The starting design is a nanobody (VHH) modelled against a DUF4252 domain-containing protein from Flavobacteriaceae. The structures here are computed rather than measured, so every effect on binding is a prediction too.

Target sequence: MKKTLIALCMLFVAALNVQAQEVKAAEETEADKQKRAMELMSIKIDMTVDKELFMEVTPNTYVSEEPKAVIMAMIVPETYENAKDKLESNLPPEFKVADKGEKMMNGVNVVYLKGTSEAQGVTINSTVYCLKRDADTCIMFMGMSEVGAPQNYVDAINASANSVIKKQ

Starting nanobody: EVQLVESGGGLVQPGGSLTLSCAASGFSFLFYGLAWYRQAPGKKRELVAGVSPGGSTTYMDSVKGRFTISRDNAKNSVYLQMNSLRAEDTAVYYCAAISILSGSPDYWGQGTLVTVSS

Structure prediction before any mutation:
Amino acid sequence: MKKTLIALCMLFVAALNVQAQEVKAAEETEADKQKRAMELMSIKIDMTVDKELFMEVTPNTYVSEEPKAVIMAMIVPETYENAKDKLESNLPPEFKVADKGEKMMNGVNVVYLKGTSEAQGVTINSTVYCLKRDADTCIMFMGMSEVGAPQNYVDAINASANSVIKKQ
Amino acid sequence: EVQLVESGGGLVQPGGSLTLSCAASGFSFLFYGLAWYRQAPGKKRELVAGVSPGGSTTYMDSVKGRFTISRDNAKNSVYLQMNSLRAEDTAVYYCAAISILSGSPDYWGQGTLVTVSS
Repeated sequence: MKKTLIALCMLFVAALNVQAQEVKAAEETEADKQKRAMELMSIKIDMTVDKELFMEVTPNTYVSEEPKAVIMAMIVPETYENAKDKLESNLPPEFKVADKGEKMMNGVNVVYLKGTSEAQGVTINSTVYCLKRDADTCIMFMGMSEVGAPQNYVDAINASANSVIKKQ
Repeated sequence: EVQLVESGGGLVQPGGSLTLSCAASGFSFLFYGLAWYRQAPGKKRELVAGVSPGGSTTYMDSVKGRFTISRDNAKNSVYLQMNSLRAEDTAVYYCAAISILSGSPDYWGQGTLVTVSS
């Protein structure tokens, strides 16, 4: 079975056919916390993805196996300022920051982080954008691809980012 | 300072249910998947379930349909709902943070014991 860096962490094939059995919860149990977490992760983000190049594995996450590439978006229940601070702190030690900052894209302020990492003989380029969604939430976008990926994949990742980075 | 603290383990009868929780802190949630591993006596530690920052999940075959993993990125917490528990699910369960950049489990919790017995 072929092992891929991105597939190890990002390519989770999950057929969640589990019918939601109403859990008997008298008060705020761990099962109740899990249910709320699942509901947050299920919110679909309006994002354009080239489905000739990328396969959807869950809402808001699309992958390519060859070249190794990932497009991912999520809603974070944090203010823009808090999400910005969390993005820039406690980065993985193997991640080498190439560029970071705050800029205007498509009429919207974004925080961005770009860098590279090495894993299992593969160098990965990563680009993260964070933008305000409303007073209490942000959208985060992450695009990843192996260095040397064909330009159409790099362009497709950038197009997906641009489709997410818009006035909310 | 990275911390992973598991809770929710205990003794349960076959067919019963438990929810495990792990409160994580001190690392960027965006670059880490969260996972549950388990280690039964005399066995090697094995991946039970994992969830990416974007919500993508994976499960070992023997727990599919019985276990559900989820995470709350704001709290950097991960949960494991375990239903239809069997004796072979008896193990110490460990929370882990797995770098999505390297695939390596960089951080581990102390573990919580789950015992499935009559």

Residues are numbered sequentially along each chain, not by an antibody scheme. The nanobody's CDR1 lays F29, L30 and F31 across a hydrophobic target surface that includes M74, V76, F95, V128, M140 and M142. From CDR2, P53 meets target M74, while CDR3 sets I100 against target M142 and L101 against the target loop spanning P92 to F95. The framework also leans on the target around Q34, A37 and M38. Each design is made from the best one so far, the incumbent, and compared with it.

## Design 1: S28V, Y32I, Y59F

In CDR1, S28 shares a backbone hydrogen bond with target N90 and Y32 rests on target P92, while Y59 in CDR2 has no steady partner. Substituting valine, isoleucine and phenylalanine gives a large predicted loss. The variant cannot be placed reliably on the target. Two β-branched side chains may distort CDR1, but there are no dependable contacts to confirm it.

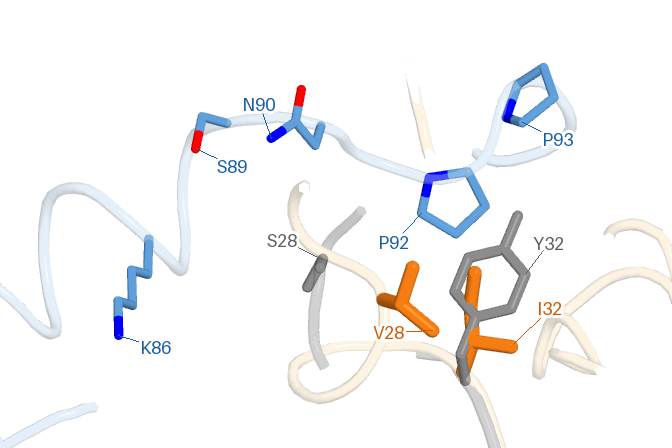
Y32I and S28V overlaid on the incumbent's pose near target N90 and P92, with old side chains gray, new ones orange and target residues blue. Each close-up shows one of several predicted models, with close polar atoms joined by dashes; the description keeps to bonds found in a majority of the models.

## Design 2: F27S, F31V, S56I

The binder's F27 grazes target N90 and its S56 grazes target V57, T58 and T61, whereas F31 nestles among target L91, P92, F95, L113, V128 and M142. Predicted binding is much weaker, and no trustworthy pose emerges. Valine probably cannot fill the hydrophobic space the F31 ring occupies, although the other changes may contribute.

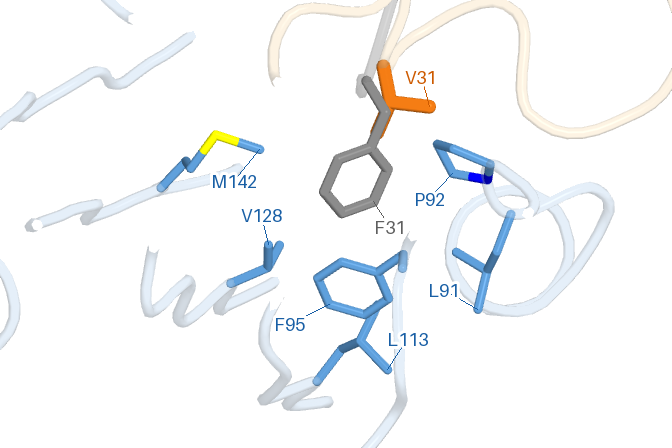
F31V overlaid on the incumbent's pose among target L91, F95, V128 and M142.

## Design 3: F27Y, S52I, P53Y

The binder's F27 and S52 make only glancing contact with target N90 and F12, respectively, and P53 sits against target M74. Together these changes are expected to reduce affinity sharply. The placement becomes uncertain, perhaps because trading a compact, rigid proline for tyrosine, beside a new isoleucine, reshapes CDR2.

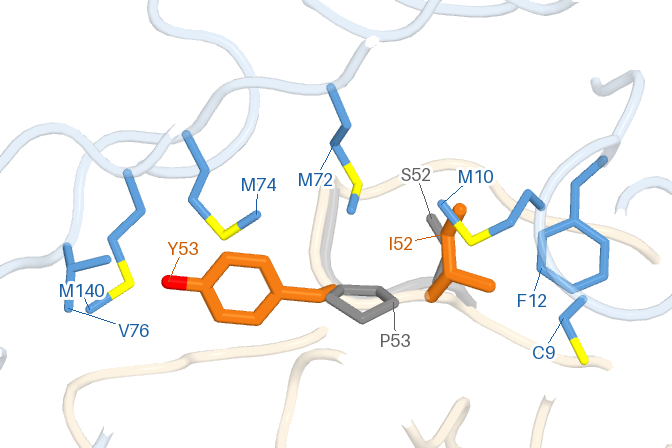
P53Y and S52I overlaid on the incumbent's pose near target F12, M72 and M74.

## Design 4: F29W, I100V

This design enlarges F29, which lies on target M74 and V76, and trims I100, which lies on target M142. The result is a predicted loss. W29 keeps the same partners, but V100 hardly reaches target M142. The pose shifts, separating binder T19 and S21 from target E30, and binder L30 from target M74. The larger ring seems to add nothing that offsets the looser fit.

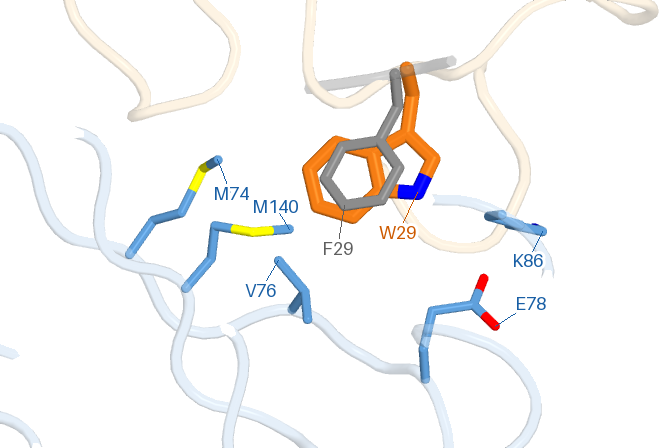
F29W beside target M74, V76 and M140.

## Design 5: S28Y, Y32F, G54S

S28, backbone-bonded to target N90, gains a ring, and Y32, on target P92, loses its hydroxyl. Serine replaces G54, which skims target M41, T58, P59, T61, M72 and M74. The combination is expected to hurt badly. No reliable complex is modelled, so contacts cannot explain the result.

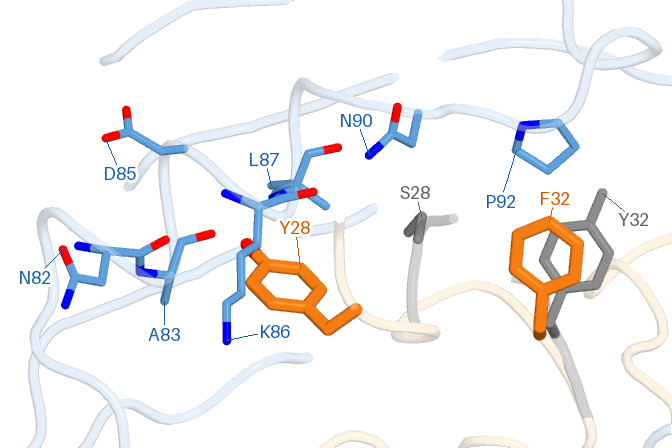
S28Y and Y32F overlaid on the incumbent's pose near target K86, N90 and P92.

## Design 6: S28T, S56R, Y59R

Threonine replaces S28 beside target N90. Arginines replace S56, which brushes target V57, T58 and T61, and Y59, which has no steady contact. A large predicted loss follows, with the binding geometry unresolved. Two long, positively charged side chains may suit this side of the interface poorly.

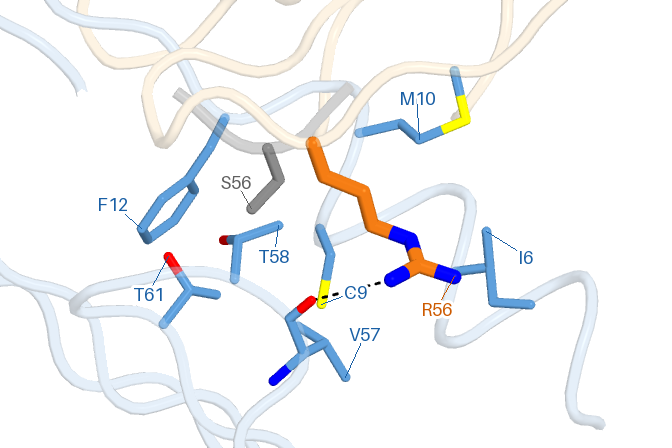
S56R near target F12, V57, T58 and T61.

## Design 7: G54Y, T57W

Two aromatics enter CDR2, where G54 lightly contacts the target around T61, M72 and M74, and T57 just reaches target V13. Predicted binding is weaker. Neither new ring can be located with confidence, and their combined bulk may be more than this site accommodates.

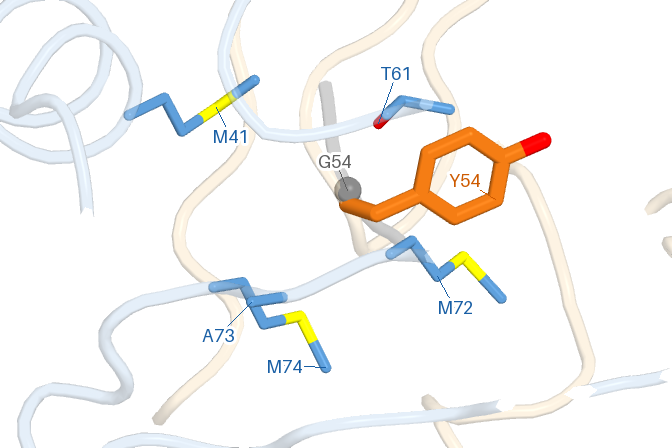
G54Y near target M41, T61, M72 and M74.

## Design 8: F27A, P53V, G54W

F27, at the edge of target N90, shrinks to alanine. P53, on target M74, becomes valine, and G54, loosely facing the same methionine, becomes tryptophan. This set is expected to reduce affinity greatly, and it yields no dependable pose. Replacing an adjacent proline and glycine could alter the CDR2 turn, and tryptophan may crowd the target strand.

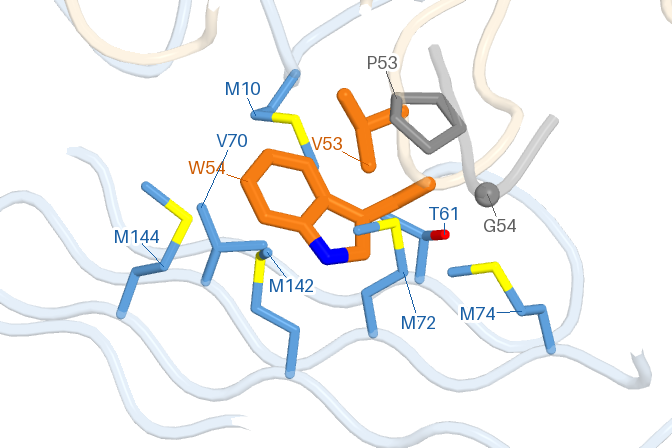
G54W and P53V overlaid on the incumbent's pose near target T61, M72 and M74.

## Design 9: S28N, P53A, I98Y

The binder's S28 bonds to the backbone of target N90, P53 touches target M74, and I98 in CDR3 has no consistent partner. Changing all three brings a large predicted loss and leaves the nanobody's position in doubt. As with the earlier replacements of P53, losing the proline's rigidity is a possible cause that is not isolated.

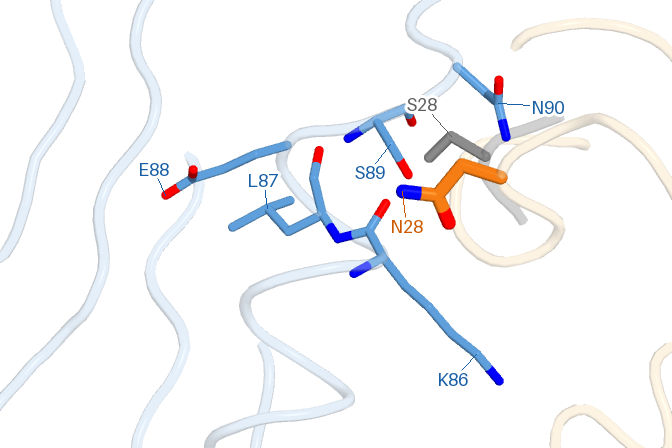
S28N overlaid on the incumbent's pose near target K86, S89 and N90.

## Design 10: I98L, L101I

Two CDR3 residues swap isomers: I98, which lacks a steady contact, and L101, which touches target P92, E94, F95 and S117. Predicted binding is about the same, so the starting design remains the incumbent. L98 still has no steady partner, and I101 keeps only target F95 and S117. A shift in pose also removes the hydrogen bond from binder S70 to target Q34 and the contact of binder Y79 with target A37. Preserving size and hydrophobicity may be enough to tolerate these losses.

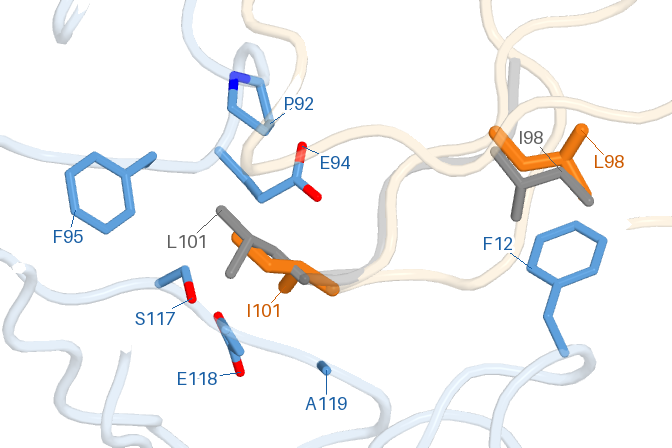
L101I and I98L with target P92, E94, F95 and S117.

## Design 11: F27I, S28M, G54Q

F27 and S28 both adjoin target N90, the latter through a backbone hydrogen bond, and G54 sits loosely by target T61, M72 and M74. These changes are expected to hurt considerably. With no convincing pose to inspect, the cause could lie in either CDR1 or CDR2.

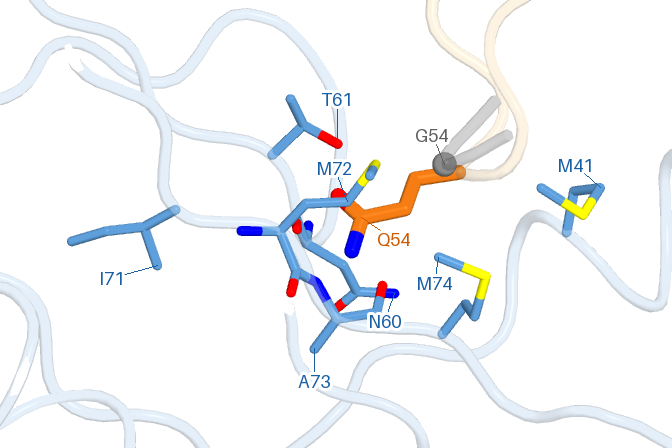
G54Q overlaid on the incumbent's pose near target T61, M72, A73 and M74.

## Design 12: T58E, L101F, G103M

Neither T58 in CDR2 nor G103 in CDR3 holds a steady contact, while L101 lies against target P92, E94, F95 and S117. The outcome is a predicted gain, and this design becomes the incumbent, carrying all three changes forward.

F101 now presses against target P92, F95 and S126 and makes a backbone hydrogen bond to target S117. E58 reaches target L11, and M103 reaches target L8. As the pose shifts, binder L30 trades target V128 and M142 for V76, which binder F29 releases. Binder F31 adds target L87, and binder N73 meets target P77. An aromatic ring offers a broad face to proline and phenylalanine, so F101 is a plausible contributor, but the credit belongs to the set.

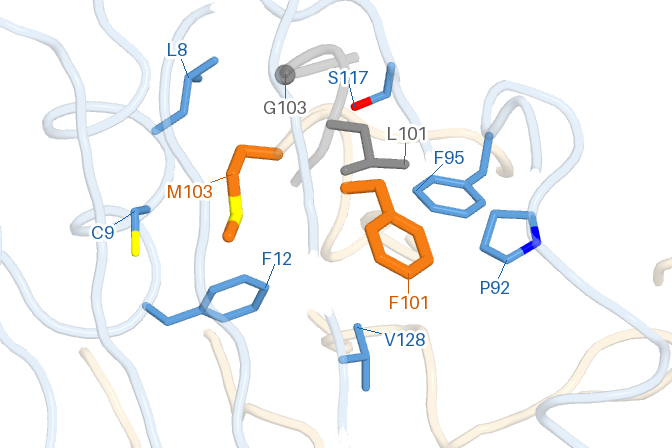
L101F and G103M with target L8, P92, F95 and S117.

## Design 13: Y32P, E58T, F101L

Proline replaces Y32, which rests on target P92. Two recent changes are also reversed: E58, touching target L11, and F101, engaging target P92, F95, S117 and S126. Predicted binding is far weaker than the incumbent's, and the model finds no reliable arrangement. The reversals may surrender the earlier gain, while proline may strain the backbone next to binder F31.

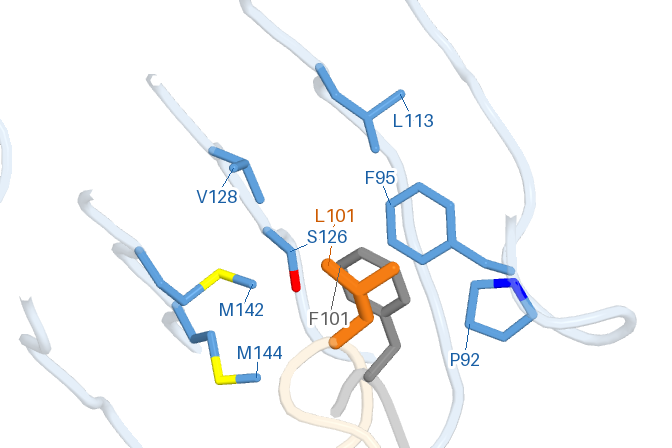
F101L near target P92, F95 and S126.

## Design 14: L30I, G54Y, I100T

In the incumbent, L30 contacts target V76 and M140, G54 grazes target M41 and M74, and I100 contacts target M142. Here the predicted loss is large. In a shifted pose, I30 retains only target M140, and T100 leaves target M142 for L11. Y54 does reach target A14, M41 and M74, but new contacts need not mean a better fit. Poorer hydrophobic packing at binder positions 30 and 100 may outweigh them.

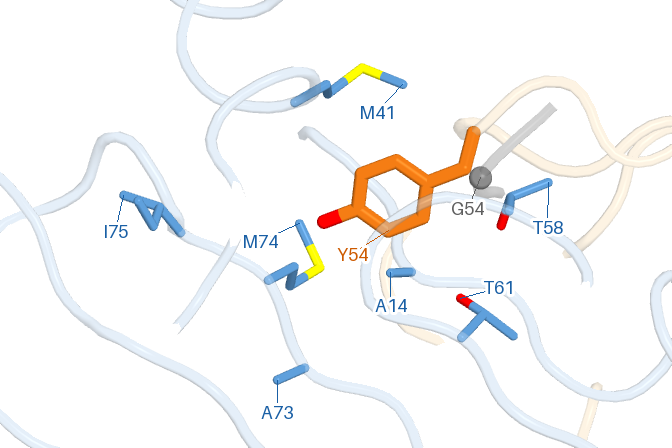
G54Y near target A14, M41 and M74, with the old binder overlaid on the new pose.

## Design 15: G54N, D106S

Asparagine replaces G54, in faint contact with target M41 and M74, and serine replaces D106, whose negative charge lies close to that of target E94. Predicted affinity is essentially unchanged, and the incumbent stays. N54 hydrogen-bonds to target T61 and lies against target M72 and M74, while S106 only brushes target E94. The pose shifts, bringing binder I98 to target L8 and binder M103 to target A119. Added contacts and relief of a like-charge pairing both look favorable, so they do not explain the tie.

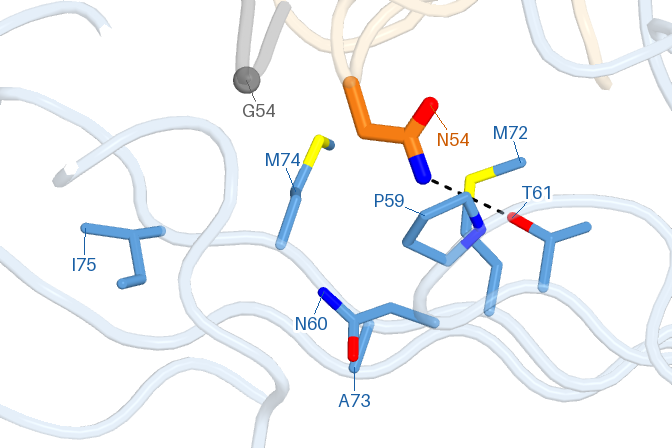
G54N beside target T61, M72 and M74.

## Design 16: S28F, G55R, S56G

The incumbent's S28 rests against target K86, G55 skims target M38 and M41, and S56 has no steady partner. The three changes are expected to reduce affinity. F28 touches target K86 and M140, R55 touches target P59, and G56 remains unengaged. However, the pose moves, pulling binder P53 off target M74 and binder N73 off target P77, which may cost more than the new contacts return.

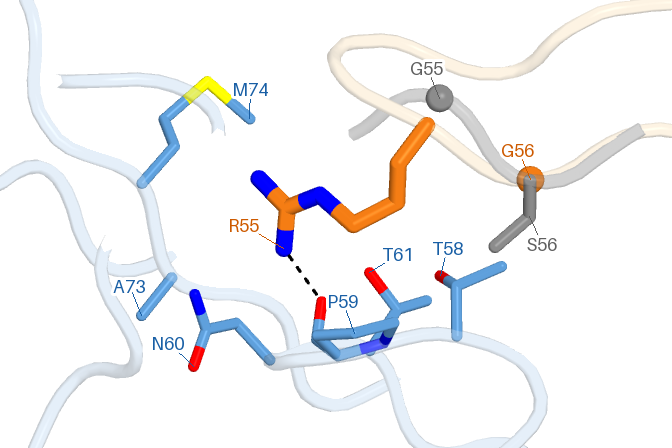
G55R and S56G near target T58, P59 and T61, with the old binder overlaid on the new pose.

## Design 17: F101Q, M103F

Glutamine replaces F101, which sits among target P92, F95 and S126 and bonds through its backbone to target S117. Phenylalanine replaces M103, on target L8. Predicted binding weakens drastically, and the complex cannot be modelled with confidence. A polar amide probably suits this patch less than leucine, isoleucine or phenylalanine does, although M103F may share the blame.

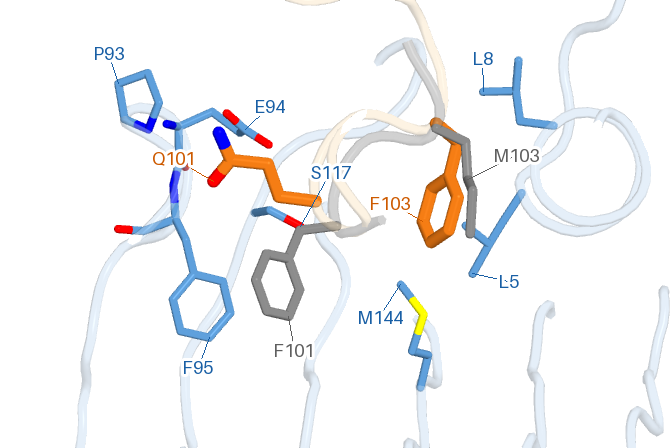
F101Q and M103F overlaid on the incumbent's pose near target L8, F95 and S117.

## Design 18: L30F, G54N

L30, against target V76 and M140, becomes phenylalanine, and G54, just within reach of target M41 and M74, becomes asparagine. The pair is expected to enhance affinity, and both changes pass into the new incumbent.

F30 keeps the leucine's partners and adds target M74, K86 and L87, bridging strands and a helix. N54 hydrogen-bonds to target T61 and the backbone of target A73, while resting on target M72 and M74. Binder F29 also picks up target V76 and P77. The ring likely fills space that leucine leaves open. Since G54N gives only a tie when paired with D106S, L30F may be the larger contributor, but neither is tested alone.

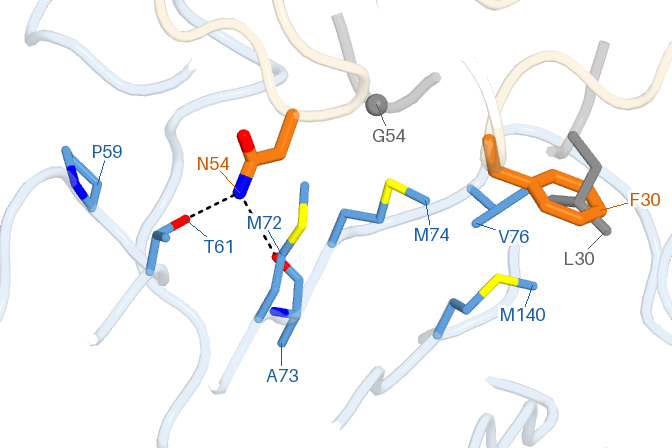
L30F and G54N with target T61, M72, A73, M74, V76 and M140.

## What the predictions favor

Design 18 is the best overall, differing from the start by L30F, G54N, T58E, L101F and G103M. Its predicted binding is far stronger than the starting design's, though confidence in the modelled interface is moderate.

Final nanobody: EVQLVESGGGLVQPGGSLTLSCAASGFSFFFYGLAWYRQAPGKKRELVAGVSPNGSTEYMDSVKGRFTISRDNAKNSVYLQMNSLRAEDTAVYYCAAISIFSMSPDYWGQGTLVTVSS

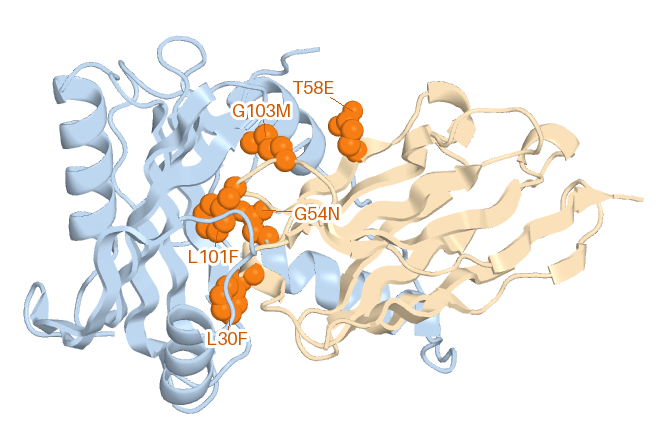
The whole final complex, with the target pale blue, the binder pale orange and side chains that differ from the start as orange spheres.

The predictions favor a binder that covers this target's methionine-rich strands and neighboring surface with large hydrophobic side chains. In CDR1, phenylalanines at 29, 30 and 31 span the target from M74 and V76 to L87, L91 and M142, with Y32 on target P92. In CDR3, I100 covers target M142 and M144, and F101 meets target P92 and F95.

Compact polar residues suit the edges. Beside P53, binder N54 bonds to target T61 and A73 and binder S56 to target T58. Binder S28 bonds to target N90, and binder S99 and S102 to target E94. The framework adds support at target A37, M38, M41 and P77. The roles of binder E58 and M103 are less clear, as neither is among the final interface contacts.

The predictions disfavor designs that shrink binder F31 or I100, make position 100 or 101 polar, replace S28, Y32 or P53, or put a large aromatic at 54. Each of those changes comes bundled with others, so these cautions are inferences. The favored pattern preserves the likely loop-shaping residues, fills the hydrophobic surface with phenylalanine at 30 and 101, and places a short amide at 54 within reach of hydrogen-bond partners.